# Designing a minibinder against LAMTOR5

How does a small protein hold on to a surface that mixes greasy side chains, charged groups and β-strand backbone? Hydrophobic patches need covering, while polar groups that lose their water need new partners. That is the problem posed by this site on late endosomal/lysosomal adaptor and MAPK and MTOR activator 5 (LAMTOR5).

The target sequence is: MEQSCEKRMEDVNNSEGVVGCILTDKSGLCLGVKGNASSDSAGVIAAMAELVTKIEPGSKAPIISLQSETRQCLIHEQGPVIGAIFKDTTA

The starting binder, 84 residues long, is: QRRFPTEAKSPADAARKVHELARRILHPSRGLTLLAPFPGAPELPTVRSRATRLPDGTWRYDPLRREPDGELRSAAPEVARLLQ

Computed backbone of the complex, before any changes:
């Protein structure tokens, strides 16, 4: 990943409501992490992005929205990269 | 680093595996929602489906309609910017 990727992650991590973000490739290799996110999640995120295409075959890769009482995680694959952001939903 | 199997025997098996993996990221999960990116309006993601694990261990899969809801719209731009 390029240096512009690091700036883009920092900018996203500073967005209102965003508490962390992570980039990974399709193999589960963490390409970057900011804020309240863990590189240990890269493998899980990549596996989810792959598996979700098998839930609704024939559709473009969806954005996966995971919701808990206080947090939301949004996961999306575009090309060779998978991104995830974590949002605080209590404010 | 760590890799997880992505083989699935059926759409229902894939949904079960996705939900099990989701618990490693957030818990307890209220469920997961699949949002379709909207080519003409990327800030307006379409809610496409929801998969929920029921207490008896089975899955409920609910196809959902497009929502012009501002809340889903506001959530998608950050992901899109990250992936530029």
């Amino acid at each position: 990943m390029e240096q512009s990727c690091e700036k883009r992650m920092e900018d996203v991590n500073n967005s209102e409501g965003v508490v962390g973000c992570i980039l990974t490739d399709k193999s589960g290799l963490c390409l970057g992490v900011k804020g309240n996110a863990s590189s240990d999640s890269a493998g899980v995120i990549a596996a989810m992005a792959e598996l979700v295409t098998k839930i609704e075959p024939g559709s473009k890769a969806p954005i996966i929205s995971l919701q808990s009482e206080t947090r939301q995680c949004l996961i999306h694959e575009q090309g060779p990269v998978i991104g995830a952001i974590f949002k605080d939903t209590t404010a | 680093q760590r890799r997880f199997p992505t083989e699935a025997k059926s759409p229902a098996d894939a949904a079960r595996k996705v939900h099990e993996l989701a618990r490693r990221i957030l818990h307890p999960s209220r469920g997961l929602t699949l949002l379709a990116p909207f080519p003409g309006a990327p800030e307006l993601p379409t809610v496409r489906s929801r998969a929920t694990r029921l207490p008896d261990g089975t899955w409920r899969y609910d196809p959902l309609r497009r929502e012009p809801d501002g809340e889903l719209r506001s959530a998608a731009p950050e992901v899109a910017r990250l992936l530029q």

Every structure and binding outcome here comes from computational prediction, and none is measured.

## E78→L + V79→L

If E78→L + V79→L were made, would binding suffer? No, predicted binding improves, and this candidate becomes the best design so far.

In the binder's second helix, position 78 trades a salt bridge with target K87 for nonpolar contact with it, and leaves target I85. Position 79 keeps target H76 and I85 and reaches I63 instead of L74. Leucines plausibly suit this largely hydrophobic face, though neither substitution can be credited alone.

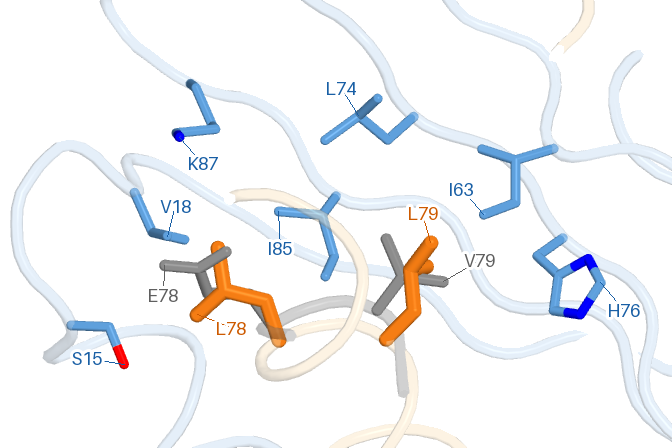
E78→L + V79→L, with old side chains gray, new ones orange and target residues, including V18, I63, H76, I85 and K87, blue. The close-ups each come from a single predicted structure, whose polar contacts are dashed; the discussion ignores those that don't recur across predictions.

## R48→N

Which direction does binding move with R48→N? Nowhere; the prediction stays about flat, and arginine is kept.

R48, in the binder's second strand, forms a salt bridge with target E56. The shorter, neutral asparagine finds no lasting partner, suggesting that this bridge contributes little.

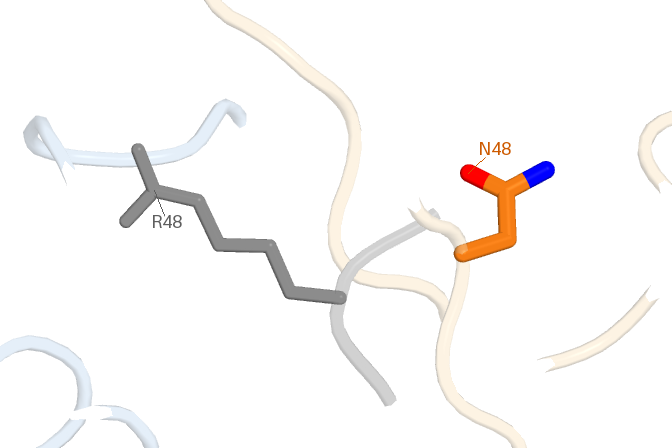
R48→N, with the old binder laid onto the new pose and no target residue near enough to draw.

## P28→Y

Does P28→Y improve recognition of the target? No, modelled recognition is essentially unaffected, so proline stays.

Either residue in this binder loop only grazes target Q67 and S68, so the aromatic ring apparently adds little. Elsewhere, binder E71 gains a hydrogen bond to target Q67, while binder L26 loses target C73.

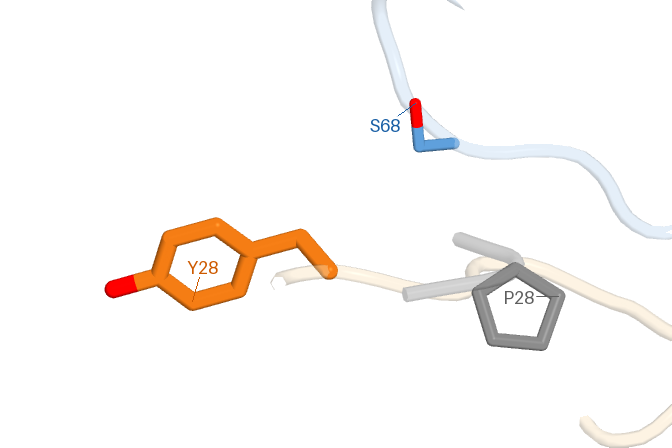
P28→Y beside target S68, with the old binder overlaid on the new pose.

## S74→Y

Would S74→Y be a gain or a loss for binding? Neither, by prediction, and it is not carried forward.

This serine in the binder's second helix merely brushes target K87. Tyrosine rests against target Q72 and hydrogen-bonds to it, and binder E71 bonds to target Q67. Such bonds may do little more than replace those made with water.

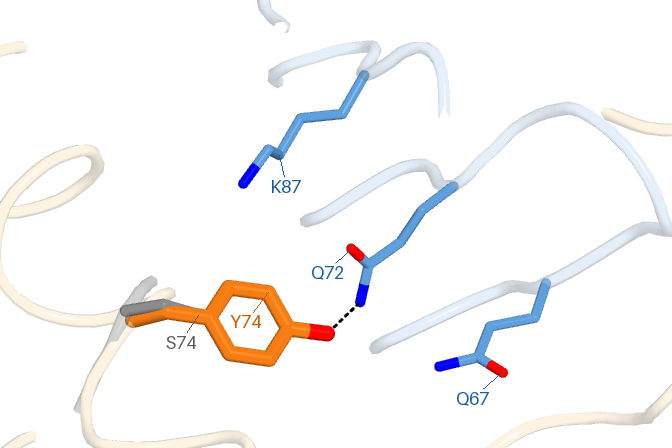
S74→Y with target Q67, Q72 and K87.

## L32→N

What does L32→N do to the strength of the complex? It is predicted to weaken it, so leucine remains.

L32, in the binder's first strand, lies against target I64 and L66. Asparagine holds neither, the binder settles differently, and binder R30 loses its backbone pairing with target Q67. The leucine probably anchors the strand through hydrophobic contact.

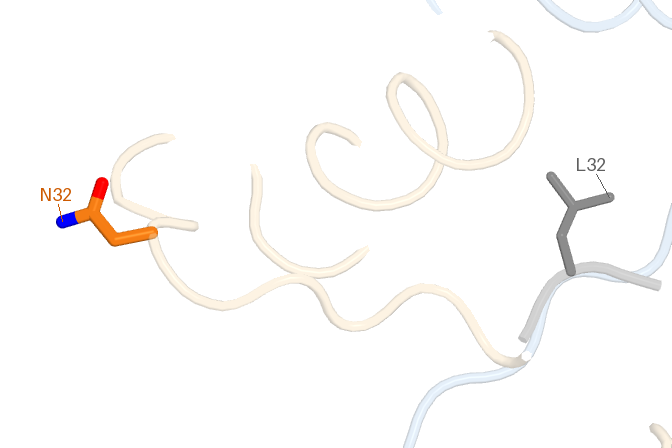
L32→N, with the old binder overlaid on the new pose and no target residue in drawing range.

## S29→D

If S29→D were made, would binding suffer? No, it is expected to hold steady, and the best design so far is unchanged.

In this binder loop, aspartate gives up serine's hydrogen bond to the backbone of target E69 and touches target S68. Both residues pair backbone to backbone with target Q67, which may be what matters here.

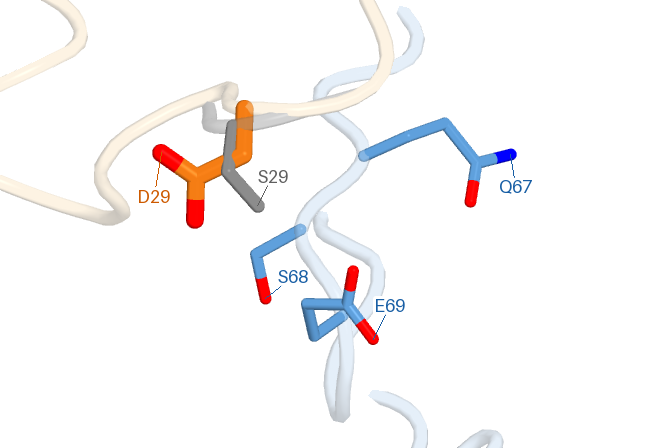
S29→D with target Q67, S68 and E69.

## L35→G

Which way does binding move with L35→G? It stays roughly level in the prediction, and leucine is retained.

Glycine removes this first-strand side chain from target I63 but preserves the backbone hydrogen bond to it. Binder L72 now meets target I63, perhaps compensating, while binder L32 loses target I64. Position 35 seems to serve mainly through its backbone.

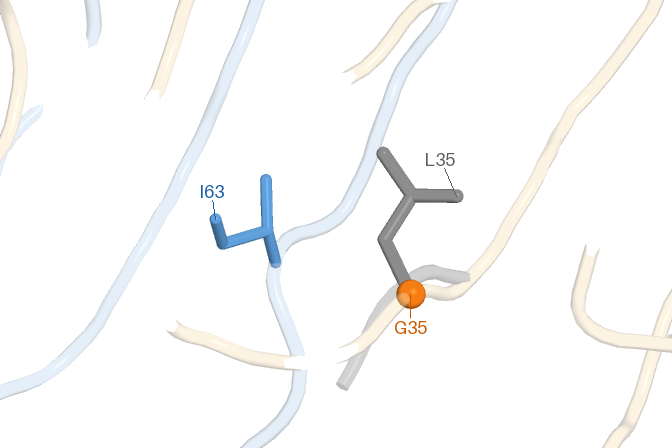
L35→G beside target I63.

## L82→F

Does L82→F confer better recognition of the target? No, predicted recognition worsens, and the candidate is set aside.

L82, in the binder's second helix, nestles among target M9, V12, C21, L23, G83 and I85. Phenylalanine adds target I22 and A84 and a backbone hydrogen bond to target R8, but binder R81 and L83 lose target V12 and V81, respectively. The ring may be too bulky to fit without displacing its neighbours.

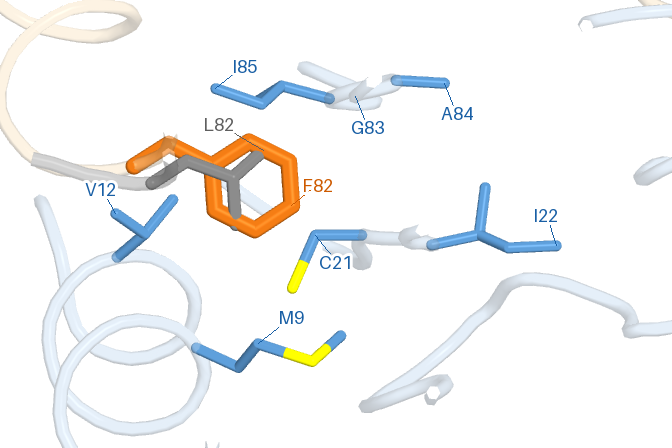
L82→F among target M9, V12, C21, I22, G83, A84 and I85.

## T33→E

Would T33→E be a gain or a loss for binding? A predicted gain, and it joins the best design so far.

Both residues make the same backbone hydrogen bond from the binder's first strand to target S65, so local contacts do not explain the result. Elsewhere, binder V18, P28 and L34 gain target I55, L66 and V52, respectively, while binder I25 and L82 lose target C73 and V12.

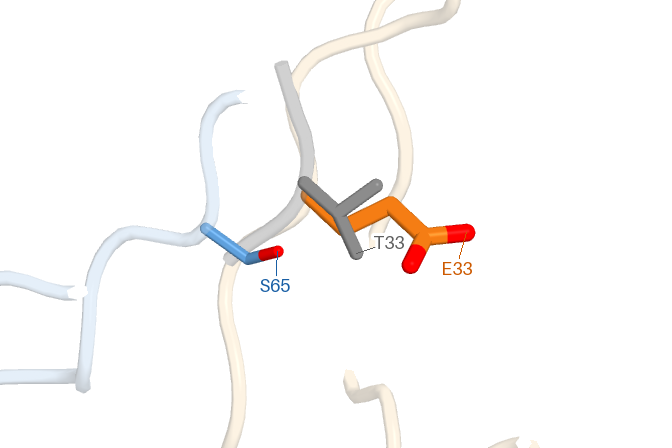
T33→E beside target S65.

## L83→Y

What does L83→Y do to the strength of the complex? It greatly weakens the modelled complex, so leucine stays.

At the end of the binder's second helix, L83 leans on target H76 and Q78. Tyrosine contacts target Q78, V81 and G83 and hydrogen-bonds to the backbone of H76 and G83. However, binder V18, P28 and P45 lose hydrophobic contacts, suggesting that accommodating the ring disturbs the wider fit.

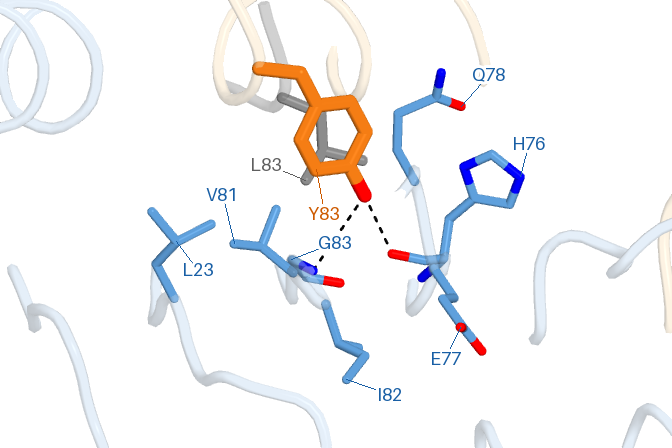
L83→Y with target residues including H76, Q78, V81 and G83.

## R3→E + L82→F

If R3→E + L82→F were made, would binding suffer? Yes, predicted binding suffers badly, and neither substitution is kept.

R3, in the binder's opening loop, skims target S27, whereas glutamate has no stable partner. Binder F82 adds target V12 and I85, but binder P11, V18 and P28 lose contacts. Phenylalanine was unfavorable alone in an earlier design and probably contributes, though the charge reversal's share cannot be separated.

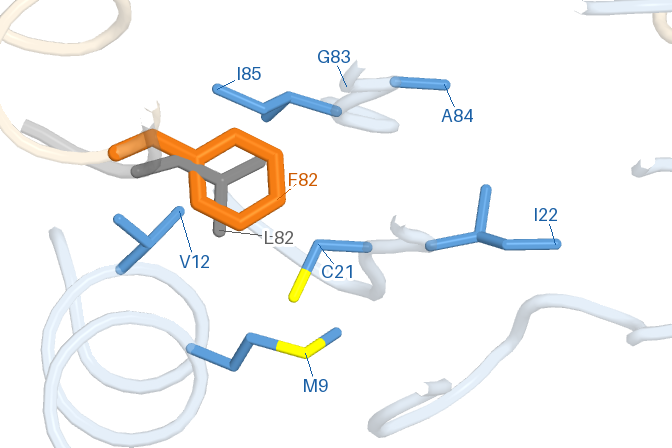
L82→F with target residues including M9, V12, C21 and I85.

## Q1→M

Which direction does binding move with Q1→M? Downward, by prediction, so glutamine remains.

The binder's first residue hydrogen-bonds to the backbone of target G28 and touches target L29. Methionine touches both but lacks glutamine's amide, and the missing bond may account for the decline.

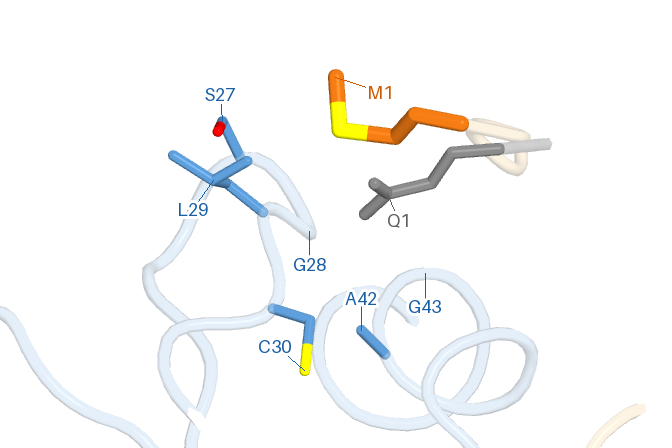
Q1→M near target S27, G28, L29, C30, A42 and G43.

## L34→R

Does L34→R improve recognition of the target? No, computed recognition becomes far worse, and the substitution is dropped.

From the binder's first strand, L34 fits among target V52, E56, P62 and I64. Arginine keeps none of these contacts, even with acidic E56, and the binder repositions. A long, charged side chain probably cannot be buried in this mostly nonpolar spot.

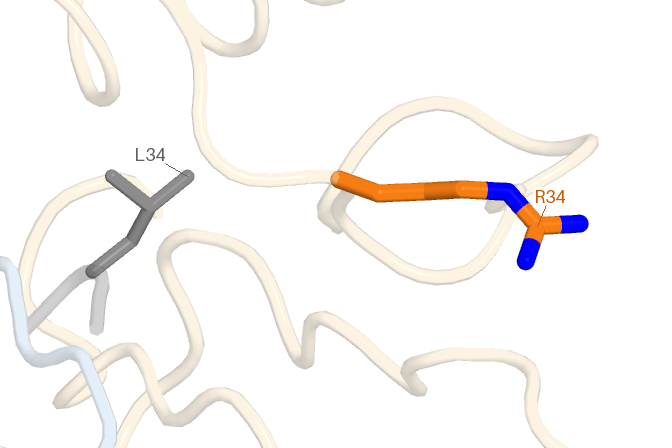
L34→R, with the old binder overlaid on the new pose and no target residue close enough to show.

## L32→S

Would L32→S be a gain or a loss for binding? A large predicted loss, so leucine is kept.

Serine loses target I64 and L66, the binder moves, and binder S29 no longer pairs with the backbone of target Q67. Asparagine also dislodged the binder, supporting the inference that this strand position needs hydrophobic bulk.

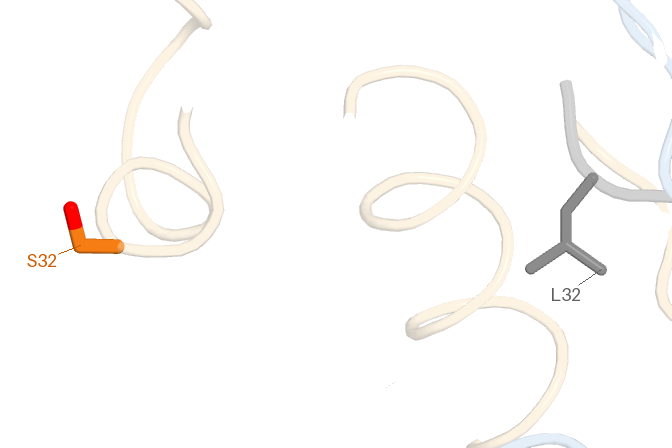
L32→S, with the old binder overlaid on the new pose and no target residue within drawing distance.

## L64→I

What does L64→I do to the strength of the complex? It strengthens it greatly in the prediction, making this the best design so far.

Neither residue in this binder loop has lasting contact with the target. Elsewhere, binder P37 gains target K60, and binder F38 gains target H76. The β-branched isoleucine may adjust the binder's own fold, but direct contacts offer no explanation.

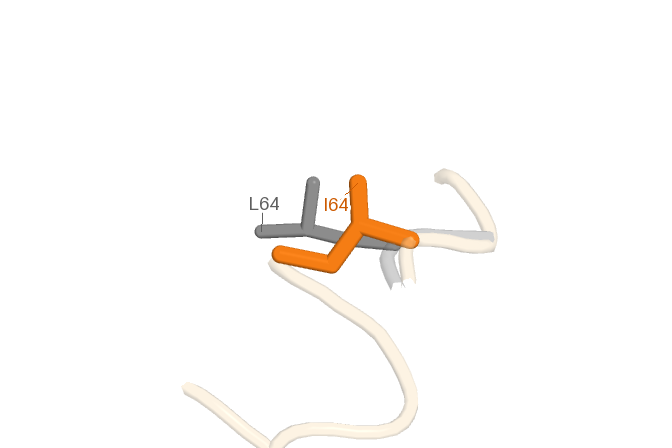
L64→I, with no target residue near enough to draw.

## F38→R

If F38→R were made, would binding suffer? Yes, expected binding falls sharply, and phenylalanine stays.

F38, in a binder loop, covers target I63 and H76, and arginine holds neither. Binder L79 picks up target I63, but binder V18, I25 and P28 lose hydrophobic contacts. The ring likely provides nonpolar cover that a flexible, charged side chain cannot.

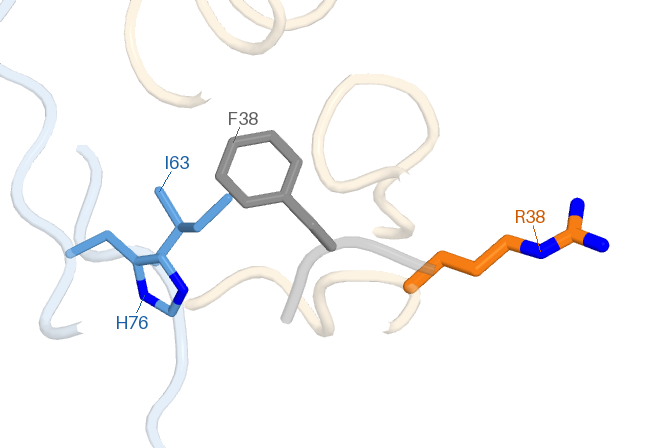
F38→R with target I63 and H76.

## E78→L + V79→L + T33→E + L64→I

Which design comes out best overall? The one carrying these four substitutions, which is predicted to bind far better than the start and has a confidently modelled interface.

Its sequence is: QRRFPTEAKSPADAARKVHELARRILHPSRGLELLAPFPGAPELPTVRSRATRLPDGTWRYDPIRREPDGELRSAAPLLARLLQ

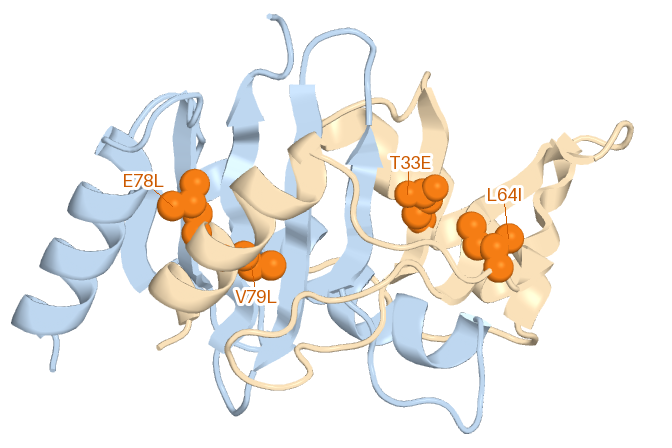
The whole final complex, with the target pale blue, the binder pale orange and side chains that differ from the start as orange spheres.

What does this target want from a binder? The predictions favor a strand whose backbone pairs with target I63, S65 and Q67, anchored by hydrophobic side chains at binder L32 and L34, with F38 covering target I63 and H76. In the binder's second helix, they favor leucines at 78 and 79 as a pair, and leucine over the aromatics tried at 82 and 83. Binder V18, L21 and I25 cover the target helix bearing V44, M48, L51 and I55, although no candidate tests them.

Binder Q1, E33 and I64 are also preferred, the last two for reasons that appear indirect, while binder positions 28, 29, 35, 48 and 74 tolerate the substitutions tried without benefit. Above all, the predictions argue against polar or charged residues at binder 32, 34 and 38, and against bulky rings at 82 and 83, even when those rings add contacts.